A binder for this bacterial SMI1/KNR4 family protein must complement a chemically mixed surface, where helices, a short strand and loops place charged groups beside hydrophobic side chains. The problem is to cover that surface while replacing the hydrogen bonds that its polar atoms would otherwise make with water.

The target sequence is: MAYFDDLAPCSYFPAGQDSLLAVGWLEQGHLFTQGLVNEDVFEALVRLCVNPWQPVAFAGRHACALCRFSGGPGALVYRDMTVSFGGANVFIPGTERVFVAPTLVVHYIDAHGYAPPREFLDAVMGCPEMRSLAYLKALKARGLTAFR

The starting binder, a nanobody of 124 residues, is: QWQLVESGGGLVQAGGSLRLSCTASGRTISGVGMGWYRQTAGNEREWVAYIYLFGSTDYADSVKGRFTISRDNAKNTVYLQMNSLKPEDTAVYYCAAAAGGIDSPGDLGGLDSWGQGTPVTVSS

The predicted pose of the binder on its target:
Amino acid sequence: MAYFDDLAPCSYFPAGQDSLLAVGWLEQGHLFTQGLVNEDVFEALVRLCVNPWQPVAFAGRHACALCRFSGGPGALVYRDMTVSFGGANVFIPGTERVFVAPTLVVHYIDAHGYAPPREFLDAVMGCPEMRSLAYLKALKARGLTAFR
Amino acid sequence: QWQLVESGGGLVQAGGSLRLSCTASGRTISGVGMGWYRQTAGNEREWVAYIYLFGSTDYADSVKGRFTISRDNAKNTVYLQMNSLKPEDTAVYYCAAAAGGIDSPGDLGGLDSWGQGTPVTVSS
């Protein structure tokens, strides 16, 4: 898994890089902002991560490096939702750009007290239903149409 | 600033079950990471189970499938359901809390509140 500072351009993907800002690309030995995320926002983010739109298939990393003792879970179960970790990422339309986070972001919040940037959390609350026409139009409006 | 009190320990036959309780006073457990730890004579405390800030759980390999951690925010209480108990589960069991997130449940330095312990003896 690659490391990026929060809100840095995300170069993990082969195309669309001008439109993408990294959120939650954490790594052992790099500081991250800590705090408690509001439960309504956490639930909304988990819901978006259950079956996220994937413009390209990647073989991703599966383990949380911050969970040294346990190696971390392969999934998060929250209420009636399951988020699988690994190669999946969530794309969240912001005001002008698109935020991209690994689905591990929900584990970082729940286990490690990671506090994502406020503008990402605001975008989560305003995000259309995952994979809906409104969602895809929001991504296109911010310059993310398809990886080619 | 707050207190954790364990209960439910005792003597049980191998293959039996126990349910430990950890009741907090002085502060709500809502949004607080909490765990169960155990200690045998002559050894350091070892991690058993942990419940994270929003309610996901994790377990030491030695207890997976046999032990379940849960919490009831209305009762301000965390539970450890221990099934299929073995003599090697004999220990003093402690409840502990982290005021914020914890990097690793096995890193005891991240825990800032501990209960007094409740002894569990599993006879063969």

All structures and binding outcomes described here are computed, and none has been checked by experiment. Residues are numbered sequentially along each chain, not by an antibody scheme. Each round modifies the parent sequence, meaning the best design so far.

At the outset, the binder's CDR2 loop gathers Tyr52, Leu53, Phe54 and Ser56 around target Asp110, a helical residue. In CDR3, the backbone of Ile102 hydrogen-bonds to target Ala111 and His112.

## Round 1: Ala99Glu

The model estimates that Ala99Glu diminishes binding. Ala99, in CDR3, has no persistent contact with the target, and the variant cannot be placed reliably, so the contacts do not explain the loss. Alanine is retained.

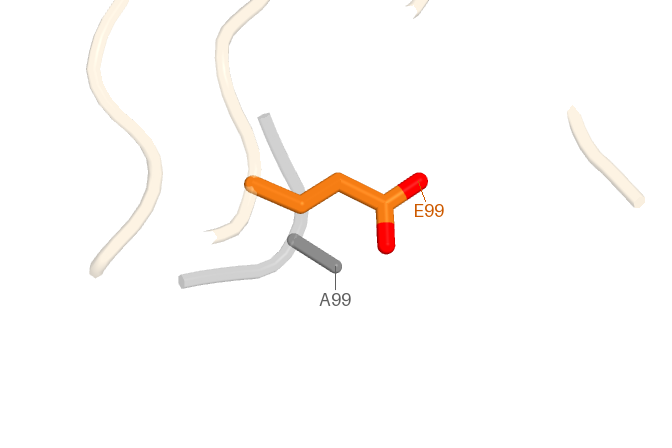
Binder substitution Ala99Glu, with the old side chain in gray and the new in orange; target residues, blue in other close-ups, are too distant to be drawn. In every panel, a dashed line is a polar contact in that particular model; the text follows the consensus of the predictions, so the two can differ.

## Round 2: Ser104Ile

Ser104Ile is predicted to weaken binding to the target. Ser104 of CDR3 only grazes target loop residues Arg68 and Phe69, and with isoleucine the binder's position becomes uncertain. A branched, nonpolar side chain may fit poorly at this partly charged edge. The parent sequence is unchanged.

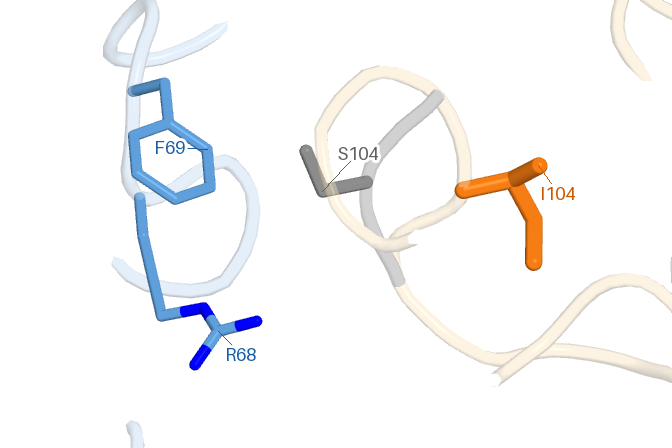
Binder substitution Ser104Ile beside target Arg68 and Phe69.

## Round 3: Phe54Tyr+Ser56Gly

Modelled engagement of the target intensifies with Phe54Tyr+Ser56Gly. Phe54 lies against target Leu36, Val37, Glu39, Phe42, Tyr78, Ile109 and Asp110. Tyrosine gives up Leu36, Glu39 and Tyr78 but keeps the rest and adds a hydrogen bond to the Val37 backbone, as suits a ring with a polar tip. At binder position 56, glycine loses serine's contact with target Leu76 and bonds to Asp110 through its backbone instead.

Elsewhere, the backbone of binder Gly55 bonds to target Asp110, binder Thr57 makes a main-chain hydrogen bond with target Val77, and binder Asp103 forms a salt bridge with target Arg68. Neither substitution can be credited alone, and both enter the parent sequence.

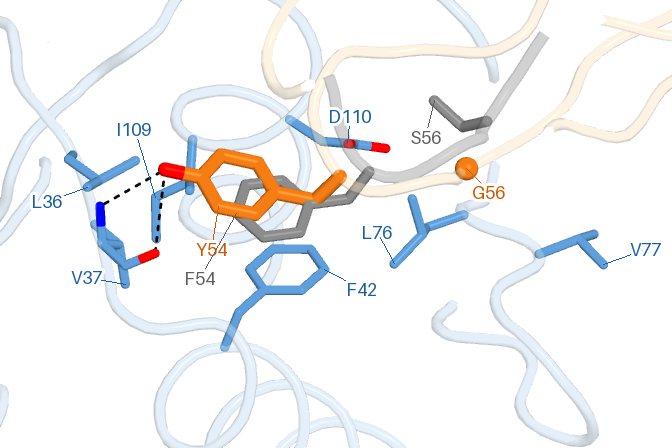
Binder substitutions Phe54Tyr+Ser56Gly with target Val37, Phe42, Leu76, Ile109 and Asp110.

## Round 4: Tyr52Asn

The prediction classes Tyr52Asn as strongly affinity-reducing. The Tyr52 side chain rests on target Asp110 and Ala111, whereas the variant yields no dependable complex. A short, polar amide probably cannot replace the broad face of the ring. Tyrosine stays.

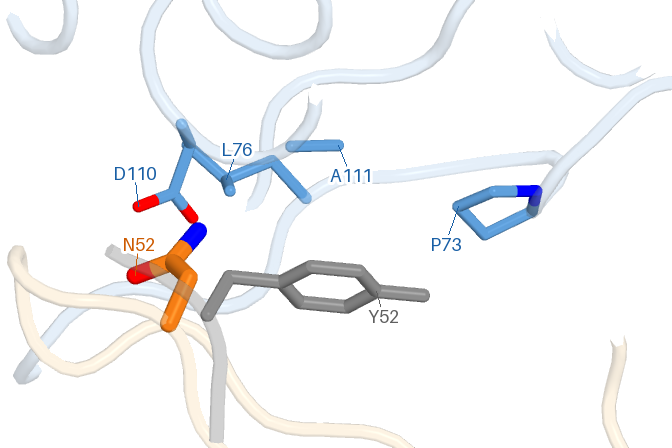
Binder substitution Tyr52Asn, overlaid on the parent's pose, with target Pro73, Leu76, Asp110 and Ala111.

## Round 5: Tyr52Phe+Tyr54Asp

Relative to the parent sequence, Tyr52Phe+Tyr54Asp has much lower computed affinity. Position 52 loses only a hydroxyl, but position 54 trades the ring that covers target Val37, Phe42 and Ile109 for a carboxylate near target Asp110. Burial of charge and repulsion are plausible causes, although the substitutions are not separated and the bound geometry is unresolved. Neither is kept.

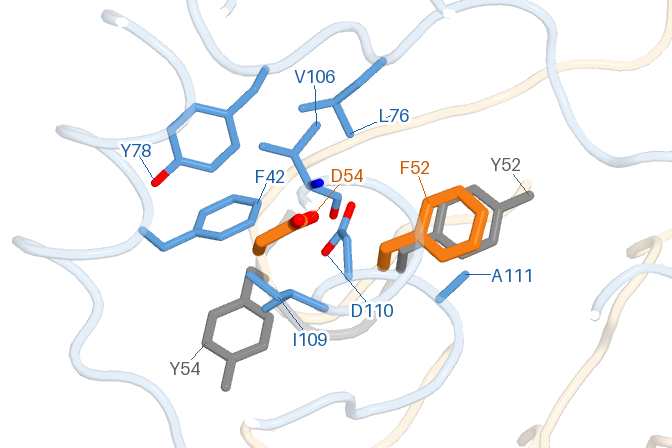
Binder substitutions Tyr52Phe+Tyr54Asp with target Phe42, Tyr78, Ile109, Asp110 and Ala111.

## Round 6: Leu53Tyr+Gly55Tyr

By the model's estimate, Leu53Tyr+Gly55Tyr greatly diminishes binding. Both original residues hydrogen-bond to target Asp110 through their backbones, and Leu53 also leans against it. No credible arrangement emerges for the variant, perhaps because one or both rings crowd the turn. The pair is discarded.

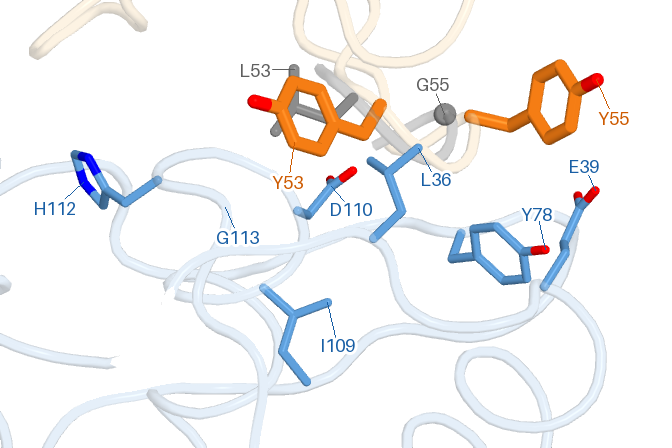
Binder substitutions Leu53Tyr+Gly55Tyr with target Leu36, Glu39, Tyr78 and Asp110.

## Round 7: Gly56Trp

Gly56Trp is expected to weaken binding severely. Gly56 brings its backbone within bonding distance of target Asp110, and an indole may be too large for so close an approach. The variant's contacts cannot be assigned with confidence, and glycine remains.

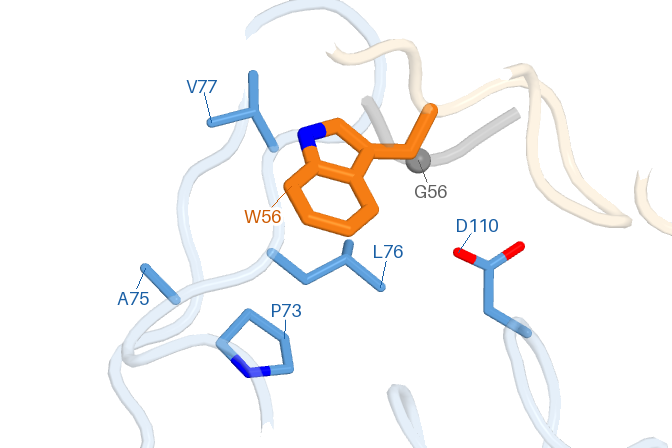
Binder substitution Gly56Trp with target Pro73, Leu76, Val77 and Asp110.

## Round 8: Gly55Val

Predicted engagement of the target persists about unchanged with Gly55Val. Valine preserves the backbone bond to target Asp110 and adds hydrophobic contact with Phe42, Leu76 and Tyr78. However, binder Thr57 loses its bond to target Val77, and binder Asp103 its salt bridge to target Arg68. Gains and losses appear to cancel, and the parent sequence keeps Gly55.

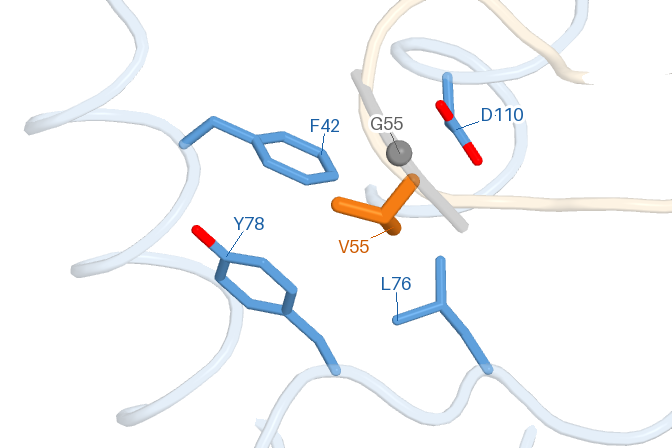
Binder substitution Gly55Val with target Phe42, Leu76, Tyr78 and Asp110.

## Round 9: Tyr52Arg+Asp58Ile

Computation marks Tyr52Arg+Asp58Ile as sharply affinity-reducing. The ring lying on target Asp110 and Ala111 gives way to a flexible cation, while binder Asp58, which merely brushes target Pro73, becomes hydrophobic. Although arginine could in principle pair with the target aspartate, no well-defined complex results. Loss of the ring would fit round 4, but Asp58Ile may contribute. Both are dropped.

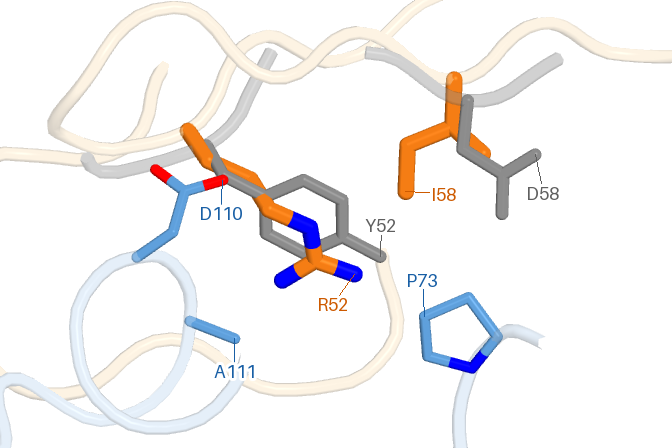
Binder substitutions Tyr52Arg+Asp58Ile with target Pro73, Asp110 and Ala111.

## Round 10: Tyr52Trp

The Tyr52Trp variant has lower predicted affinity than the parent sequence. Tryptophan still covers target Asp110 and Ala111, but the main-chain bond between binder Ile102 and target Ala111 disappears. The larger ring may displace CDR3, suggesting that size matters as well as aromatic character. Tyr52 is retained.

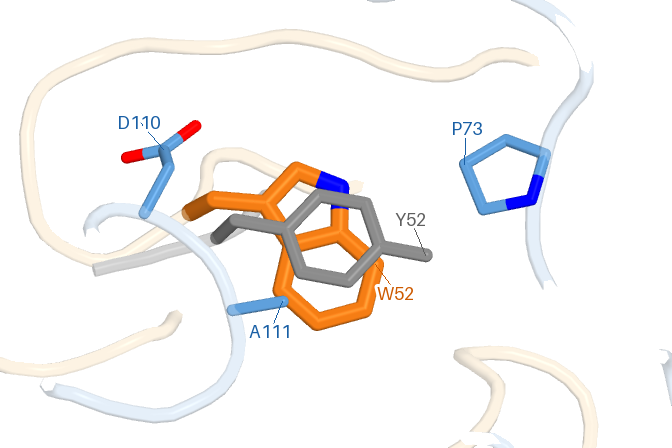
Binder substitution Tyr52Trp with target Pro73, Asp110 and Ala111.

## Round 11: Leu53Lys

The model indicates that Leu53Lys diminishes binding. Lysine keeps a backbone hydrogen bond to target Asp110 but loses leucine's packing and its bond to that residue's main chain. Binder Asp58 settles against target Pro73, yet binder Gly55, Ile102 and Asp103 lose their links to target Asp110, Ala111 and Arg68, respectively. Leucine may therefore help seat both loops, and it stays.

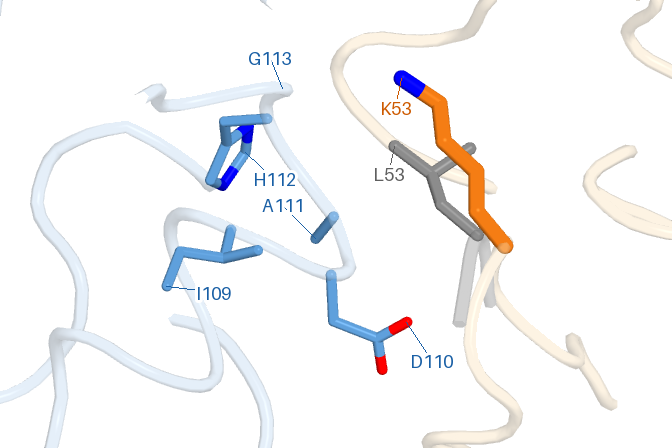
Binder substitution Leu53Lys with target Ile109, Asp110, Ala111, His112 and Gly113.

## Round 12: Asp103Phe

Asp103Phe strengthens modelled binding to the target. The aspartate's salt bridge with target Arg68 is lost, and phenylalanine makes only light contact with target Leu66, Cys67 and His112. Binder Asp107, however, takes over the bridge, while binder Ser104 meets target Cys67 and binder Asp58 meets target Pro73. The main-chain bonds from binder Thr57 to target Val77 and from binder Ile102 to target Ala111 lapse. The benefit may owe as much to this rearrangement as to the ring itself. Phe103 joins the parent sequence.

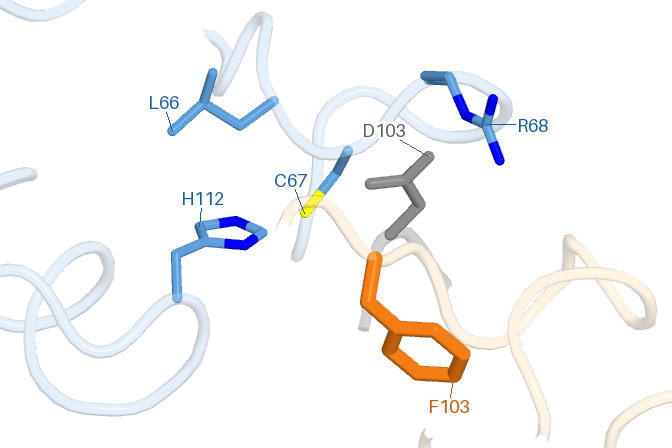
Binder substitution Asp103Phe with target Leu66, Cys67, Arg68 and His112.

## Round 13: Gly110Glu

Computed engagement of the target intensifies with the binder substitution Gly110Glu. This CDR3 glycine has no lasting target contact, whereas glutamate reaches target Arg68 and forms a salt bridge alongside that of binder Asp107. A guanidinium group is well shaped to serve several acceptors. Binder Ile102 also recovers backbone bonds to target Ala111 and His112, and binder Phe103 gains contact with target Phe32, although binder Ser104 and Asp107 withdraw from target Cys67 and Phe69, respectively. Glu110 is carried forward.

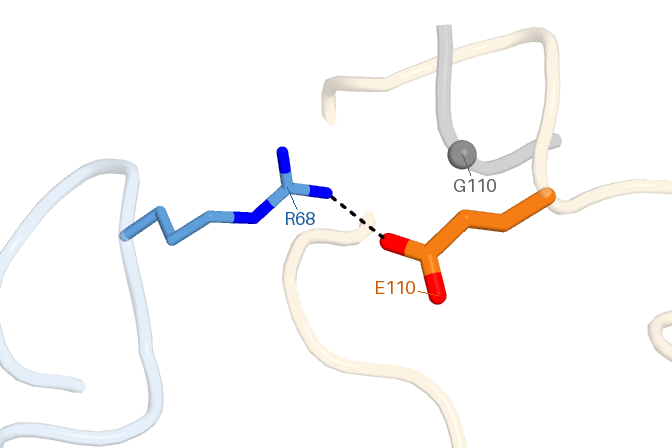
Binder substitution Gly110Glu with target Arg68.

## Round 14: Tyr52Gly+Tyr54Leu

In the prediction, Tyr52Gly+Tyr54Leu is affinity-reducing. Glycine scarcely reaches target Asp110. Leucine keeps contact with target Phe42 and the backbone bond to Asp110, but loses the remaining packing and the bond to Val37.

The nanobody shifts, bringing its framework Tyr37 against target Arg68 and Phe69 and its Trp47 against target Pro73. Meanwhile, binder Ile102 loses its backbone bonds, and binder Phe103 its main-chain bond with target Arg68. The framework contacts may explain why the loss is milder than with Tyr52Asn. Neither substitution is adopted.

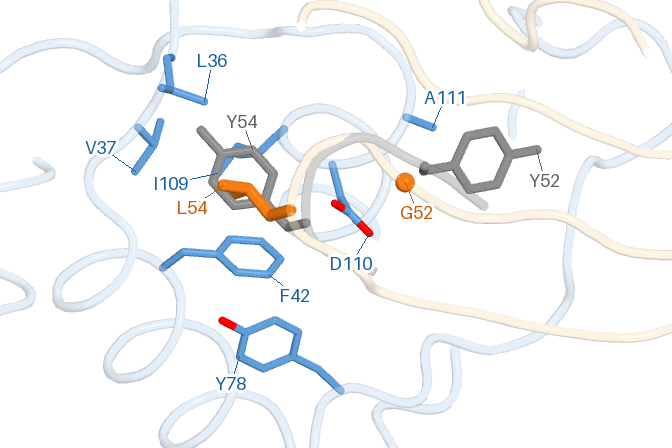
Binder substitutions Tyr52Gly+Tyr54Leu with target Val37, Phe42, Ile109, Asp110 and Ala111.

## Round 15: Leu53Lys

Against the present parent sequence, Leu53Lys gives far lower predicted affinity. Leucine's packing and backbone bonds at target Asp110 give way to glancing contacts with Leu36 and Asp110, and binder Glu110 loses its salt bridge to target Arg68. As in round 11, a change in CDR2 appears to unsettle CDR3. Leucine is kept.

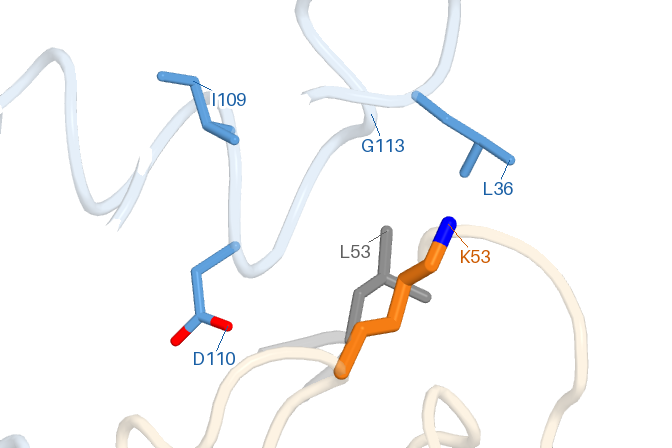
Binder substitution Leu53Lys with target Leu36, Ile109, Asp110 and Gly113.

## The resulting interface

The best design carries Phe54Tyr+Ser56Gly+Asp103Phe+Gly110Glu. Its interface is modelled with confidence, and it is predicted to bind far better than the starting nanobody.

Its sequence is: QWQLVESGGGLVQAGGSLRLSCTASGRTISGVGMGWYRQTAGNEREWVAYIYLYGGTDYADSVKGRFTISRDNAKNTVYLQMNSLKPEDTAVYYCAAAAGGIFSPGDLGELDSWGQGTPVTVSS

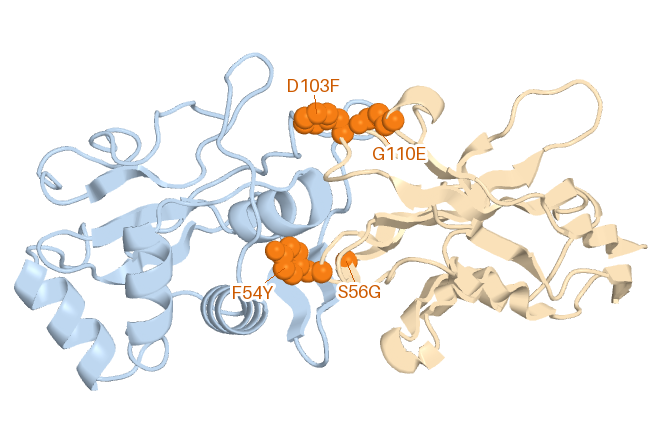
The whole final complex, with the target in pale blue, the binder in pale orange and side chains that differ from the start as orange spheres.

The predictions favor a CDR2 turn whose backbone, from position 53 to 56, hydrogen-bonds to target Asp110. Its preferred side chains are tyrosine at 52, lying over target Asp110 and Ala111, leucine at 53, and tyrosine at 54, joining hydrophobic packing to a bond with target Val37. Position 55 accepts glycine or valine, and glycine suits 56, although its benefit is seen only together with Tyr54. In CDR3, the predictions favor backbone bonds from Ile102, phenylalanine at 103 against target Phe32, Leu66 and His112, and acidic side chains at 107 and 110 facing target Arg68.

They disfavor asparagine or tryptophan at binder position 52, lysine at 53, tryptophan at 56, glutamate at 99 and isoleucine at 104, as well as paired substitutions that remove an aromatic ring from 52 or 54 or add rings at both 53 and 55.